How a nanobody meets the sulfur carrier protein ThiS

The target is ThiS, the thiamine biosynthesis protein from Pseudoalteromonas, and the binder is a 118-residue nanobody. Residues are numbered sequentially along each chain, not by an antibody scheme.

Target sequence: MNILINSQQHKVKESAFLADVLKDFSQSKNIKASFAVALNSQFVAKGNYATTVLNAGDKIDIMSPIAGG
Starting nanobody: QVQLVESGGGLVQAGGSLRLSCAASGSTSLIEIAGWYRQAPGKERELVAAIDFDDDIAYYADSVKGRFTISRDNAKNTVYLQMNSLKPEDTAVYYCAALLHGSTPTYWGQGTQVTVSS

Computed backbone of the complex, before any changes:
């Protein structure tokens, strides 16, 4: 299924969890820090990443911290 | 329940600066994360910056990194967005948003207009 991450289209498995997408994003960007995440313009609590199921057409905003925070 | 009230928007020339404020009231001790979204005409609302209330780590969209700074004043329950080196594409309604610990919905302010003229 296709989703939007930071306005770019990505293909993921059907019914992927948000935590899995964040893990892949972290690895692809070599980012070890936490994220701030919105799903369809709603903040997602960090405790909900593992239980949030994604649907086709979902819009995800992933923000990483700037060093020296 | 929280209420969010934005202020500080206005008209500014390109290259200029503005500081937005978001005053929070109500169950402010429960805020987990707060930040700013923006929506330009004909575009989807986008997350711009956020600050985690547990560790004060700030997060930014790539489009604003190096130009915008989010901060907060714990004593005043206020979140700030310092916007420097403003560009016409930063023109939008800016919304303060917050998520409470143990809550699902994002809480929203009414928005403040920022207009950057060339």
């Amino acid at each position: 299924m296709n989703i939007l991450i930071n306005s770019q289209q990505h293909k993921v498995k059907e019914s992927a969890f948000l935590a899995d997408v964040l893990k892949d994003f972290s690895q692809s960007k070599n980012i070890k820090a936490s994220f701030a995440v919105a799903l369809n313009s709603q903040f997602v609590a960090k405790g909900n990443y593992a239980t949030t199921v994604l649907n086709a057409g979902d819009k995800i905003d992933i923000m990483s911290p700037i060093a020296g925070g | 329940q929280v209420q969010l009230v934005e202020s500080g928007g206005g008209l500014v020339q390109a290259g200029g600066s503005l500081r937005l404020s978001c005053a929070a009231s109500g169950s402010t001790s429960l805020i987990e994360i707060a930040g700013w979204y923006r929506q330009a005409p004909g575009k989807e609302r986008e997350l711009v910056a956020a600050i985690d209330f547990d560790d004060d780590i700030a997060y930014y969209a790539d489009s604003v990194k190096g130009r915008f700074t989010i901060s907060r004043d714990n004593a005043k329950n206020t979140v700030y967005l310092q916007m420097n080196s403003l560009k016409p594409e930063d023109t939008a309604v800016y919304y303060c948003a917050a998520l409470l610990h143990g809550s699902t919905p994002t809480y929203w302010g009414q928005g403040t207009q920022v207009t950057v003229s060339s």

The starting design sits over a patch built from the target's strands, the loop around F43 and a helix carrying K46. F43 is the hub: the binder's I33, Y37, L47, A50, A97 and L99 all lie against it. At one edge, Y59 in CDR2 hydrogen bonds to the target's S34 and covers F35, A36, M63, S64 and P65. Nearby, D52 forms a salt bridge with K46. At another edge, T106 in CDR3 hydrogen bonds to Q42 and to the backbone of F43. The structures are predictions, and each effect comes from comparing a prediction model's interface scores, not from an experiment.

Step 1 makes two replacements, G35A in CDR1 and T106E in CDR3. G35 only grazes the target's F43, while T106 bonds to Q42 through both backbone and side chain and reaches the backbone of F43. The pair is computed to be unfavorable, and the parent sequence stays as it was. E106 keeps the bond to F43's backbone but loses those to Q42, and Y37 no longer lies flat against A38 and F43. Glutamate's extra length and negative charge probably suit this spot less well than threonine.

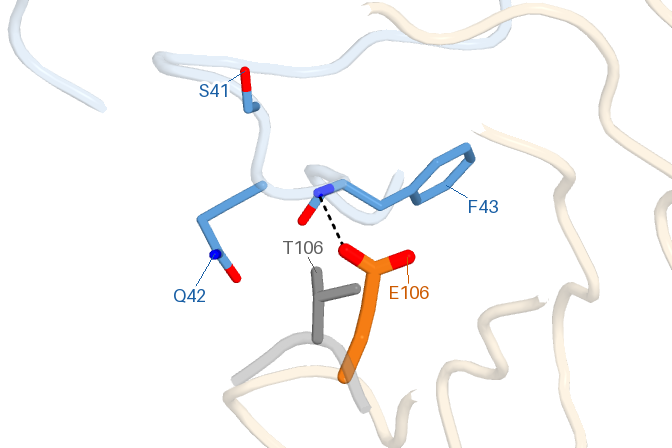
Close-up of T106E, with the old side chain gray, the new one orange and the target's S41, Q42 and F43 blue. Dashes in these pictures mark polar contacts in a single prediction; the text counts only contacts that most of the models share.

Step 2 brings in E32I in CDR1 and L99W in CDR3. E32 rests against the target's A45, and L99 covers both F43 and A45. The modelled interaction gets much weaker, so the parent sequence is kept. The model gives no dependable placement for the altered pair, so new contacts cannot be read. Tryptophan's bulk in a spot that holds leucine is one possible reason.

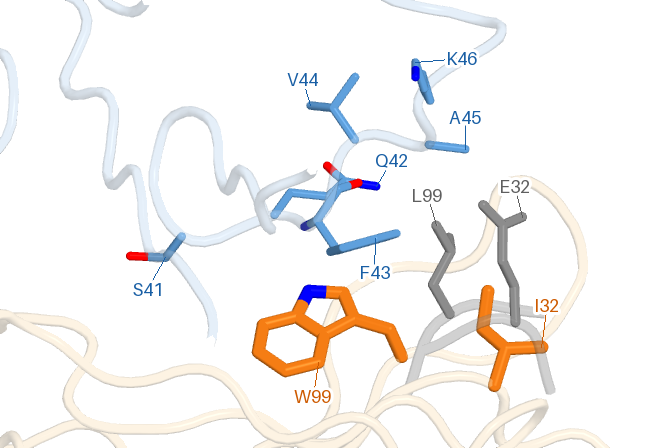
Close-up of L99W and E32I beside the target's S41, Q42, F43, V44, A45 and K46.

Step 3 turns to CDR2 with D52G and Y59W. D52 holds the salt bridge to the target's K46, and Y59 has the broad contact running from S34 to P65. This version underperforms in silico and is not carried forward. Its pose is too uncertain to show what the new residues touch. Glycine has no charge to offer K46, which may contribute, but the pair leaves the effect of tryptophan unresolved.

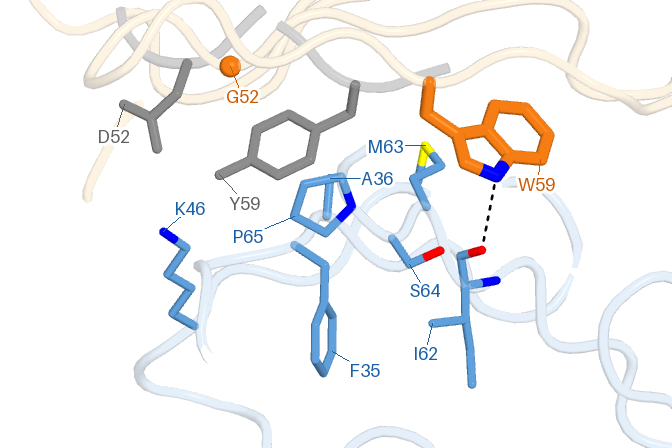
Close-up of Y59W and D52G with the target's F35, A36, K46, I62, M63, S64 and P65.

Step 4 combines Y59P with L99M. The tyrosine is again the one bonded to S34, and L99 again lies on the target's F43 and A45. The result is less likely to bind, by the model, and the parent sequence stands. P59 still meets A36, M63, S64 and P65 but loses S34 and F35, whereas M99 keeps its neighbors and adds V44. Proline has neither an aromatic ring nor a hydroxyl, a plausible reason for the loss, though the two replacements are not separated.

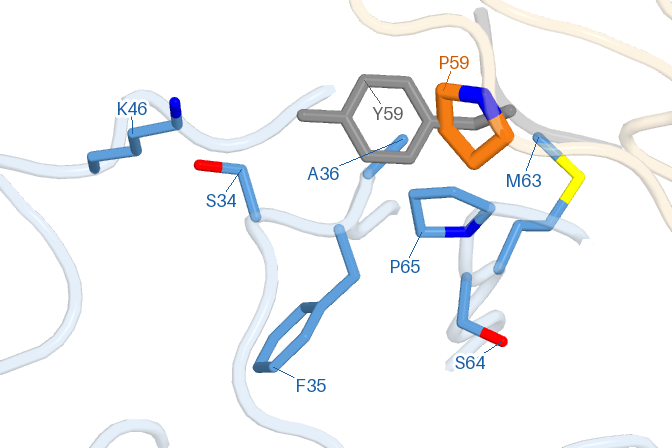
Close-up of Y59P with the target's S34, F35, A36, K46, M63, S64 and P65.

Step 5 pairs Y59F with A97K. Phenylalanine differs from tyrosine only by the missing hydroxyl, and A97 is a small CDR3 residue against the target's F43. The model sees essentially no change, and the parent sequence is retained. F59 gives up the bond to S34 but covers the same F35 to P65 surface. K97 hovers loosely near S41, Q42 and F43; D52 loses its salt bridge, while S103 gains a bond to N48. Keeping the aromatic ring may be what preserves this edge.

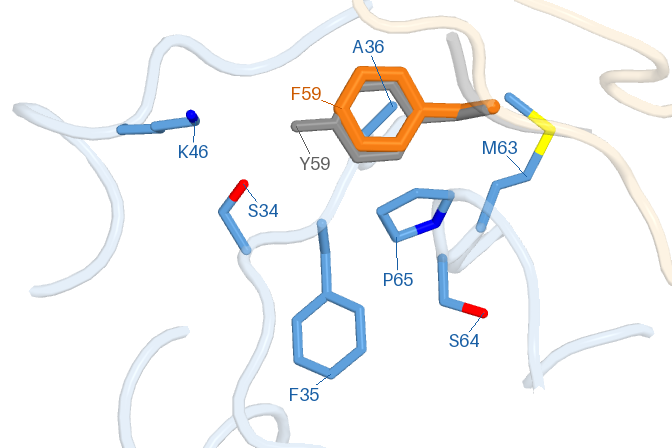
Close-up of Y59F with the target's S34, F35, A36, K46, M63, S64 and P65.

Step 6 introduces I33P in CDR1 and Y59H in CDR2. I33 is a greasy contact on the target's F43, and Y59 plays the role already described. A large predicted loss follows, and neither replacement is kept. With no reliable pose, the contacts cannot explain it. Proline's rigidity within CDR1 and histidine's smaller, more polar ring are both possible causes.

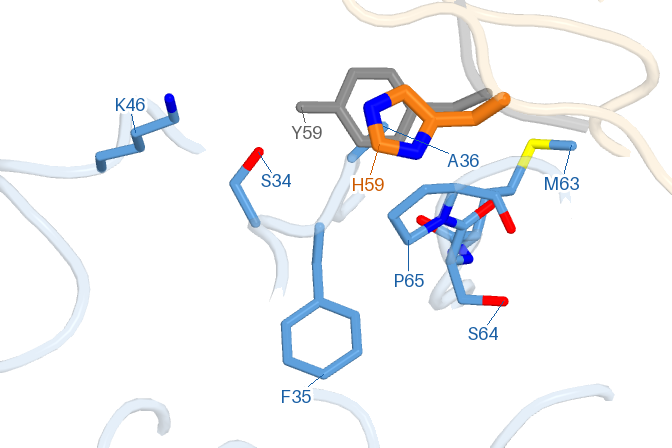
Close-up of Y59H with the target's S34, F35, A36, K46, M63, S64 and P65.

Step 7 replaces I33 with asparagine and D52 with serine, I33N and D52S. The first removes a hydrophobic side chain from the target's F43; the second removes the charge facing K46. The pair is computed to be strongly unfavorable, and the parent sequence remains in place. The model does not settle on a trustworthy arrangement. Both swaps run against the local chemistry, a polar group beside a phenylalanine and a neutral one beside a lysine, but their shares of the loss are unknown.

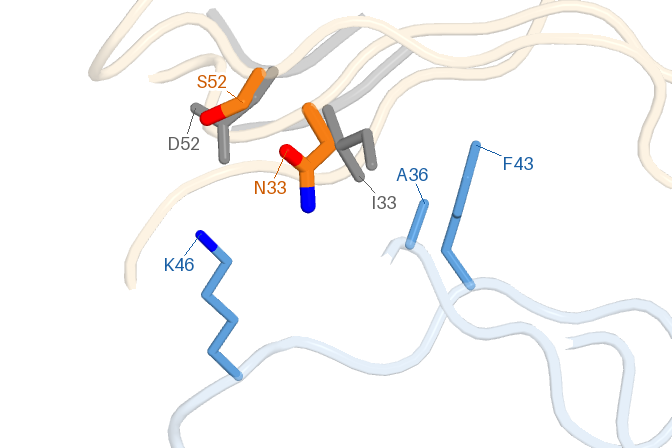
Close-up of I33N and D52S beside the target's A36, F43 and K46.

Step 8 places two positive charges near the F43 loop, I33K and L99R. The residues they replace are both hydrophobic, I33 touching F43 and L99 touching F43 and A45. In silico this version falls far behind the parent sequence, which is kept. No new contacts can be read with confidence. Long charged side chains are probably a poor exchange for hydrophobic ones here.

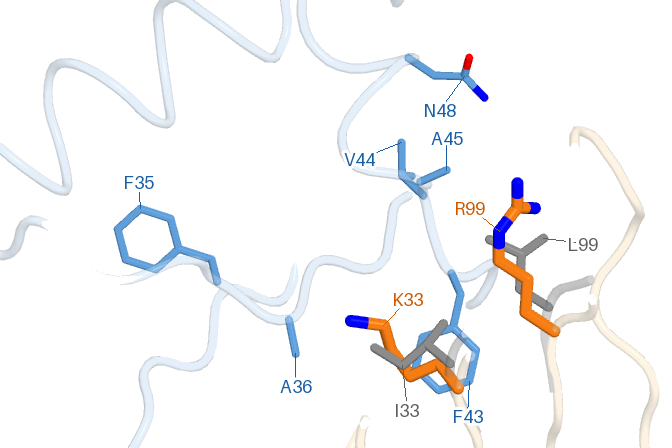
Close-up of L99R and I33K with the target's F35, A36, F43, V44, A45 and N48.

Step 9 keeps the same arginine, L99R, but joins it to I33Y. The old residues and their contacts with F43 and A45 are those of the previous step. The modelled interaction again gets weaker, though less severely than with lysine at 33, and the parent sequence holds. Y33 still lies on F43, and R99 bonds to that residue's backbone but loses A45. With R99 common to both steps, the comparison favors tyrosine over lysine at 33, plausibly because an aromatic ring suits F43 better than a charge.

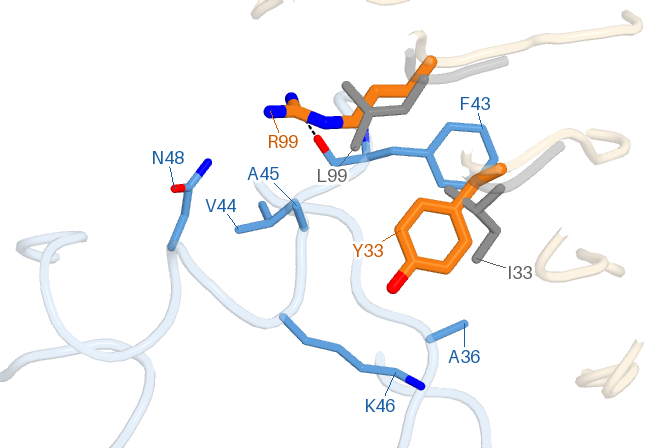
Close-up of L99R and I33Y with the target's A36, F43, V44, A45, K46 and N48.

Step 10 enlarges two small residues, A50W in CDR2 and A97I in CDR3. Both alanines sit directly against the target's F43. The change is much less likely to bind, by the model, and is dropped. The new pose is not dependable, so the likely reason is only size: the space around F43 may not take this much added bulk.

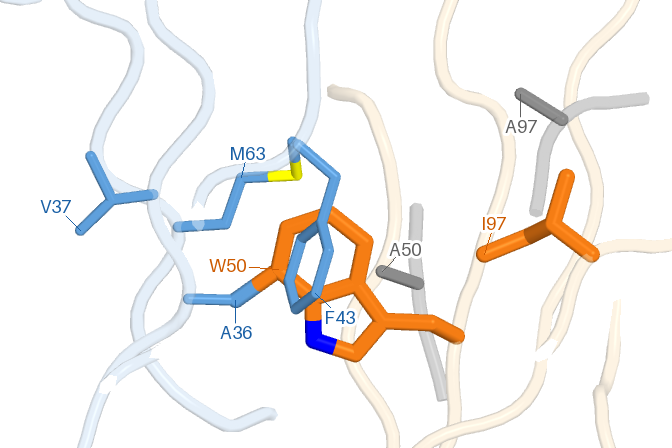
Close-up of A50W and A97I with the target's A36, V37, F43 and M63.

Step 11 moves along CDR3 with T104R and P105I. T104 only brushes the target's F43, and P105 is similarly loose beside Q42. The pair outperforms the parent sequence in silico and becomes the new parent. R104 now comes near Q42 and N48, and I105 stays near Q42, all lightly, while E32 and A97 lose contacts. Arginine's reach toward polar residues may help, but the contacts do not really account for the gain.

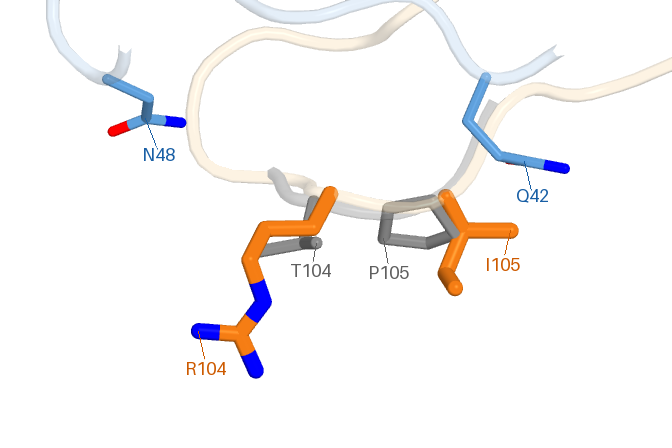
Close-up of T104R and P105I beside the target's Q42 and N48.

Step 12 adds A58I in CDR2 and T106N in CDR3. A58 lightly touches the target's P65, and T106 still has its bonds to Q42 and F43. The predicted effect is close to neutral, so the parent sequence from step 11 stays. Position 58 gains a backbone-to-backbone hydrogen bond with I66. N106 keeps its side-chain bond to F43's backbone but loses those to Q42, and R45 gains a backbone bond to S41. These gains and losses may roughly cancel.

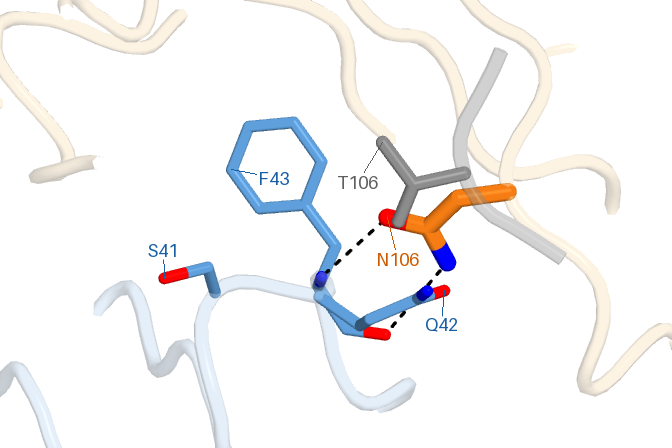
Close-up of T106N with the target's S41, Q42 and F43.

Step 13 tries Y59Q together with I105N. In this parent, Y59 bonds to both S34 and K46 of the target, and I105 sits loosely by Q42. The outcome is a large predicted loss, and the parent sequence is unchanged. Q59 touches the same surface from F35 to P65 but makes neither hydrogen bond, and N105 remains loose. Glutamine's lack of an aromatic ring may matter, although the surviving contacts do not explain so large a drop.

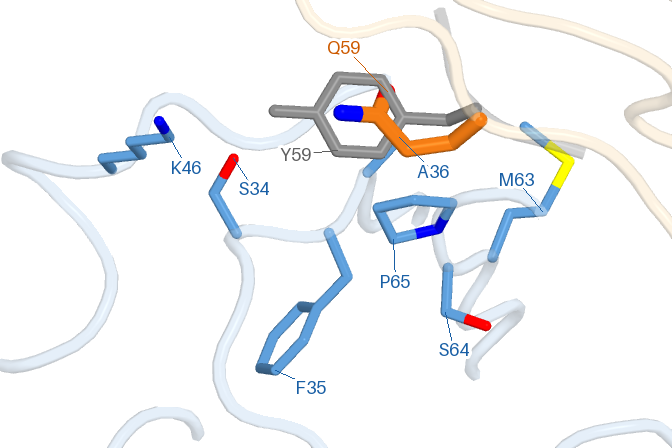
Close-up of Y59Q with the target's S34, F35, A36, K46, M63, S64 and P65.

Step 14 puts tyrosine at two CDR3 positions, R104Y and T106Y. R104 lies near the target's Q42 and N48, and T106 bonds to Q42 and F43. The pair is computed to be strongly unfavorable and is not carried forward. Its placement is unreliable, so the contacts are silent. Tyrosine is much bulkier than threonine, and crowding at 106 is one possibility.

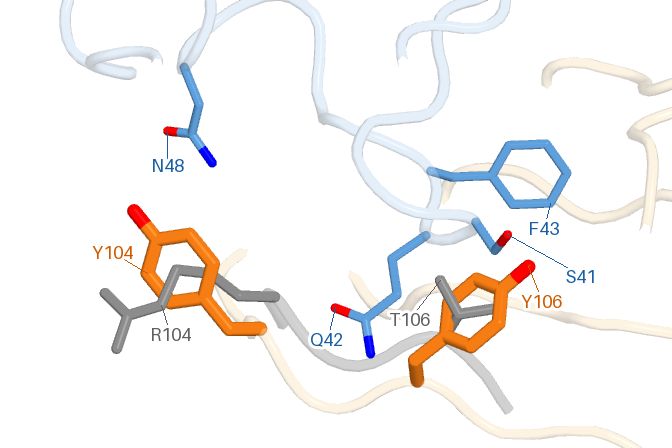
Close-up of T106Y and R104Y with the target's S41, Q42, F43 and N48.

Step 15 returns to T106N, now with A58L. The starting contacts are as in step 12: a light touch on P65 from A58, and bonds to Q42 and F43 from T106. This version is more likely to bind, by the model, and becomes the parent sequence. Its listed contacts match those of step 12, including the backbone bond between position 58 and I66. Since only isoleucine and leucine differ between the two, the model prefers leucine at 58, for a reason the contacts do not reveal.

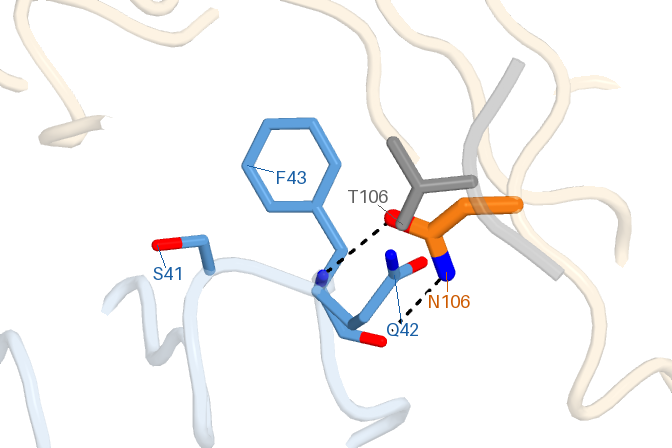
Close-up of T106N, as paired with A58L, with the target's S41, Q42 and F43.

Step 16 makes two CDR1 replacements, E32Q and A34Q. E32 lies loosely by the target's A45 and K46, and A34 only skims F43. The double change is a predicted gain and is carried forward. Both glutamines touch the target lightly. Elsewhere, D55 forms a salt bridge with K46 and K65 bonds to S64, while L58 loses its bond to I66. The new salt bridge may compensate for the charge given up at 32.

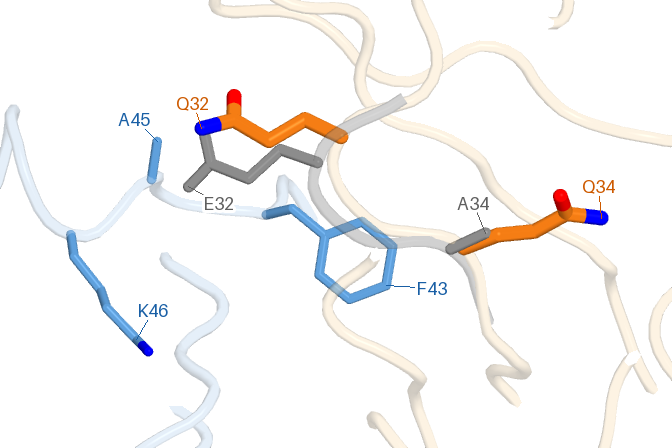
Close-up of E32Q and A34Q beside the target's F43, A45 and K46.

The overall best is the design from step 16, which carries E32Q, A34Q, A58L, T104R, P105I and T106N. It has a large predicted advantage over the starting nanobody.

Best design: QVQLVESGGGLVQAGGSLRLSCAASGSTSLIQIQGWYRQAPGKERELVAAIDFDDDILYYADSVKGRFTISRDNAKNTVYLQMNSLKPEDTAVYYCAALLHGSRINYWGQGTQVTVSS

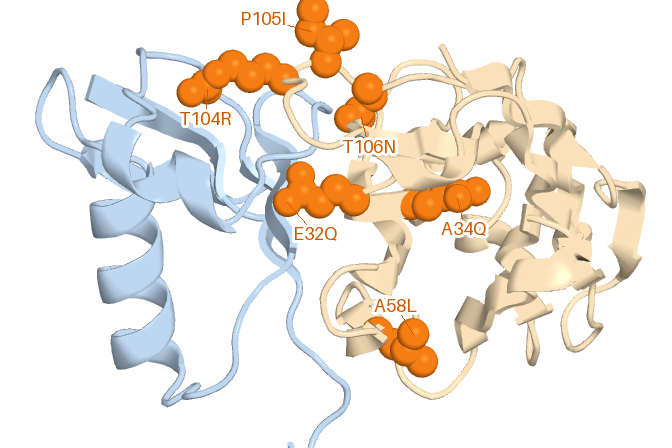
The whole final complex, with the target pale blue, the binder pale orange and the side chains that differ from the start shown as orange spheres.

What the predictions favor is a binder that closes around the target's F43 with hydrophobic side chains. Position 33 does best with isoleucine; tyrosine is less damaging than lysine there, and proline and asparagine also appear in losing pairs. Leucine is the safest choice at 99, since tryptophan, methionine and arginine all come with losses, though never alone. Positions 50 and 97 probably need to stay small, although lysine at 97 is tolerated in one neutral pair.

At the S34 to P65 edge, position 59 wants an aromatic side chain, with tyrosine the best supported and phenylalanine apparently tolerable. Tryptophan's loss, shared with D52G, warns that a ring alone may not be enough. For K46, keep an acid at 52; both neutral substitutes fall in losing pairs. At 106, a small polar residue that can bond to F43's backbone looks best: asparagine is in the final design, while glutamate and tyrosine accompany losses. Leucine at 58 is preferred over isoleucine. Arginine at 104, isoleucine at 105 and glutamines at 32 and 34 arrive in favorable pairs, so their individual worth remains open. The main things to avoid are charge against F43, extra bulk in its tight surroundings, and loss of the aromatic ring at 59.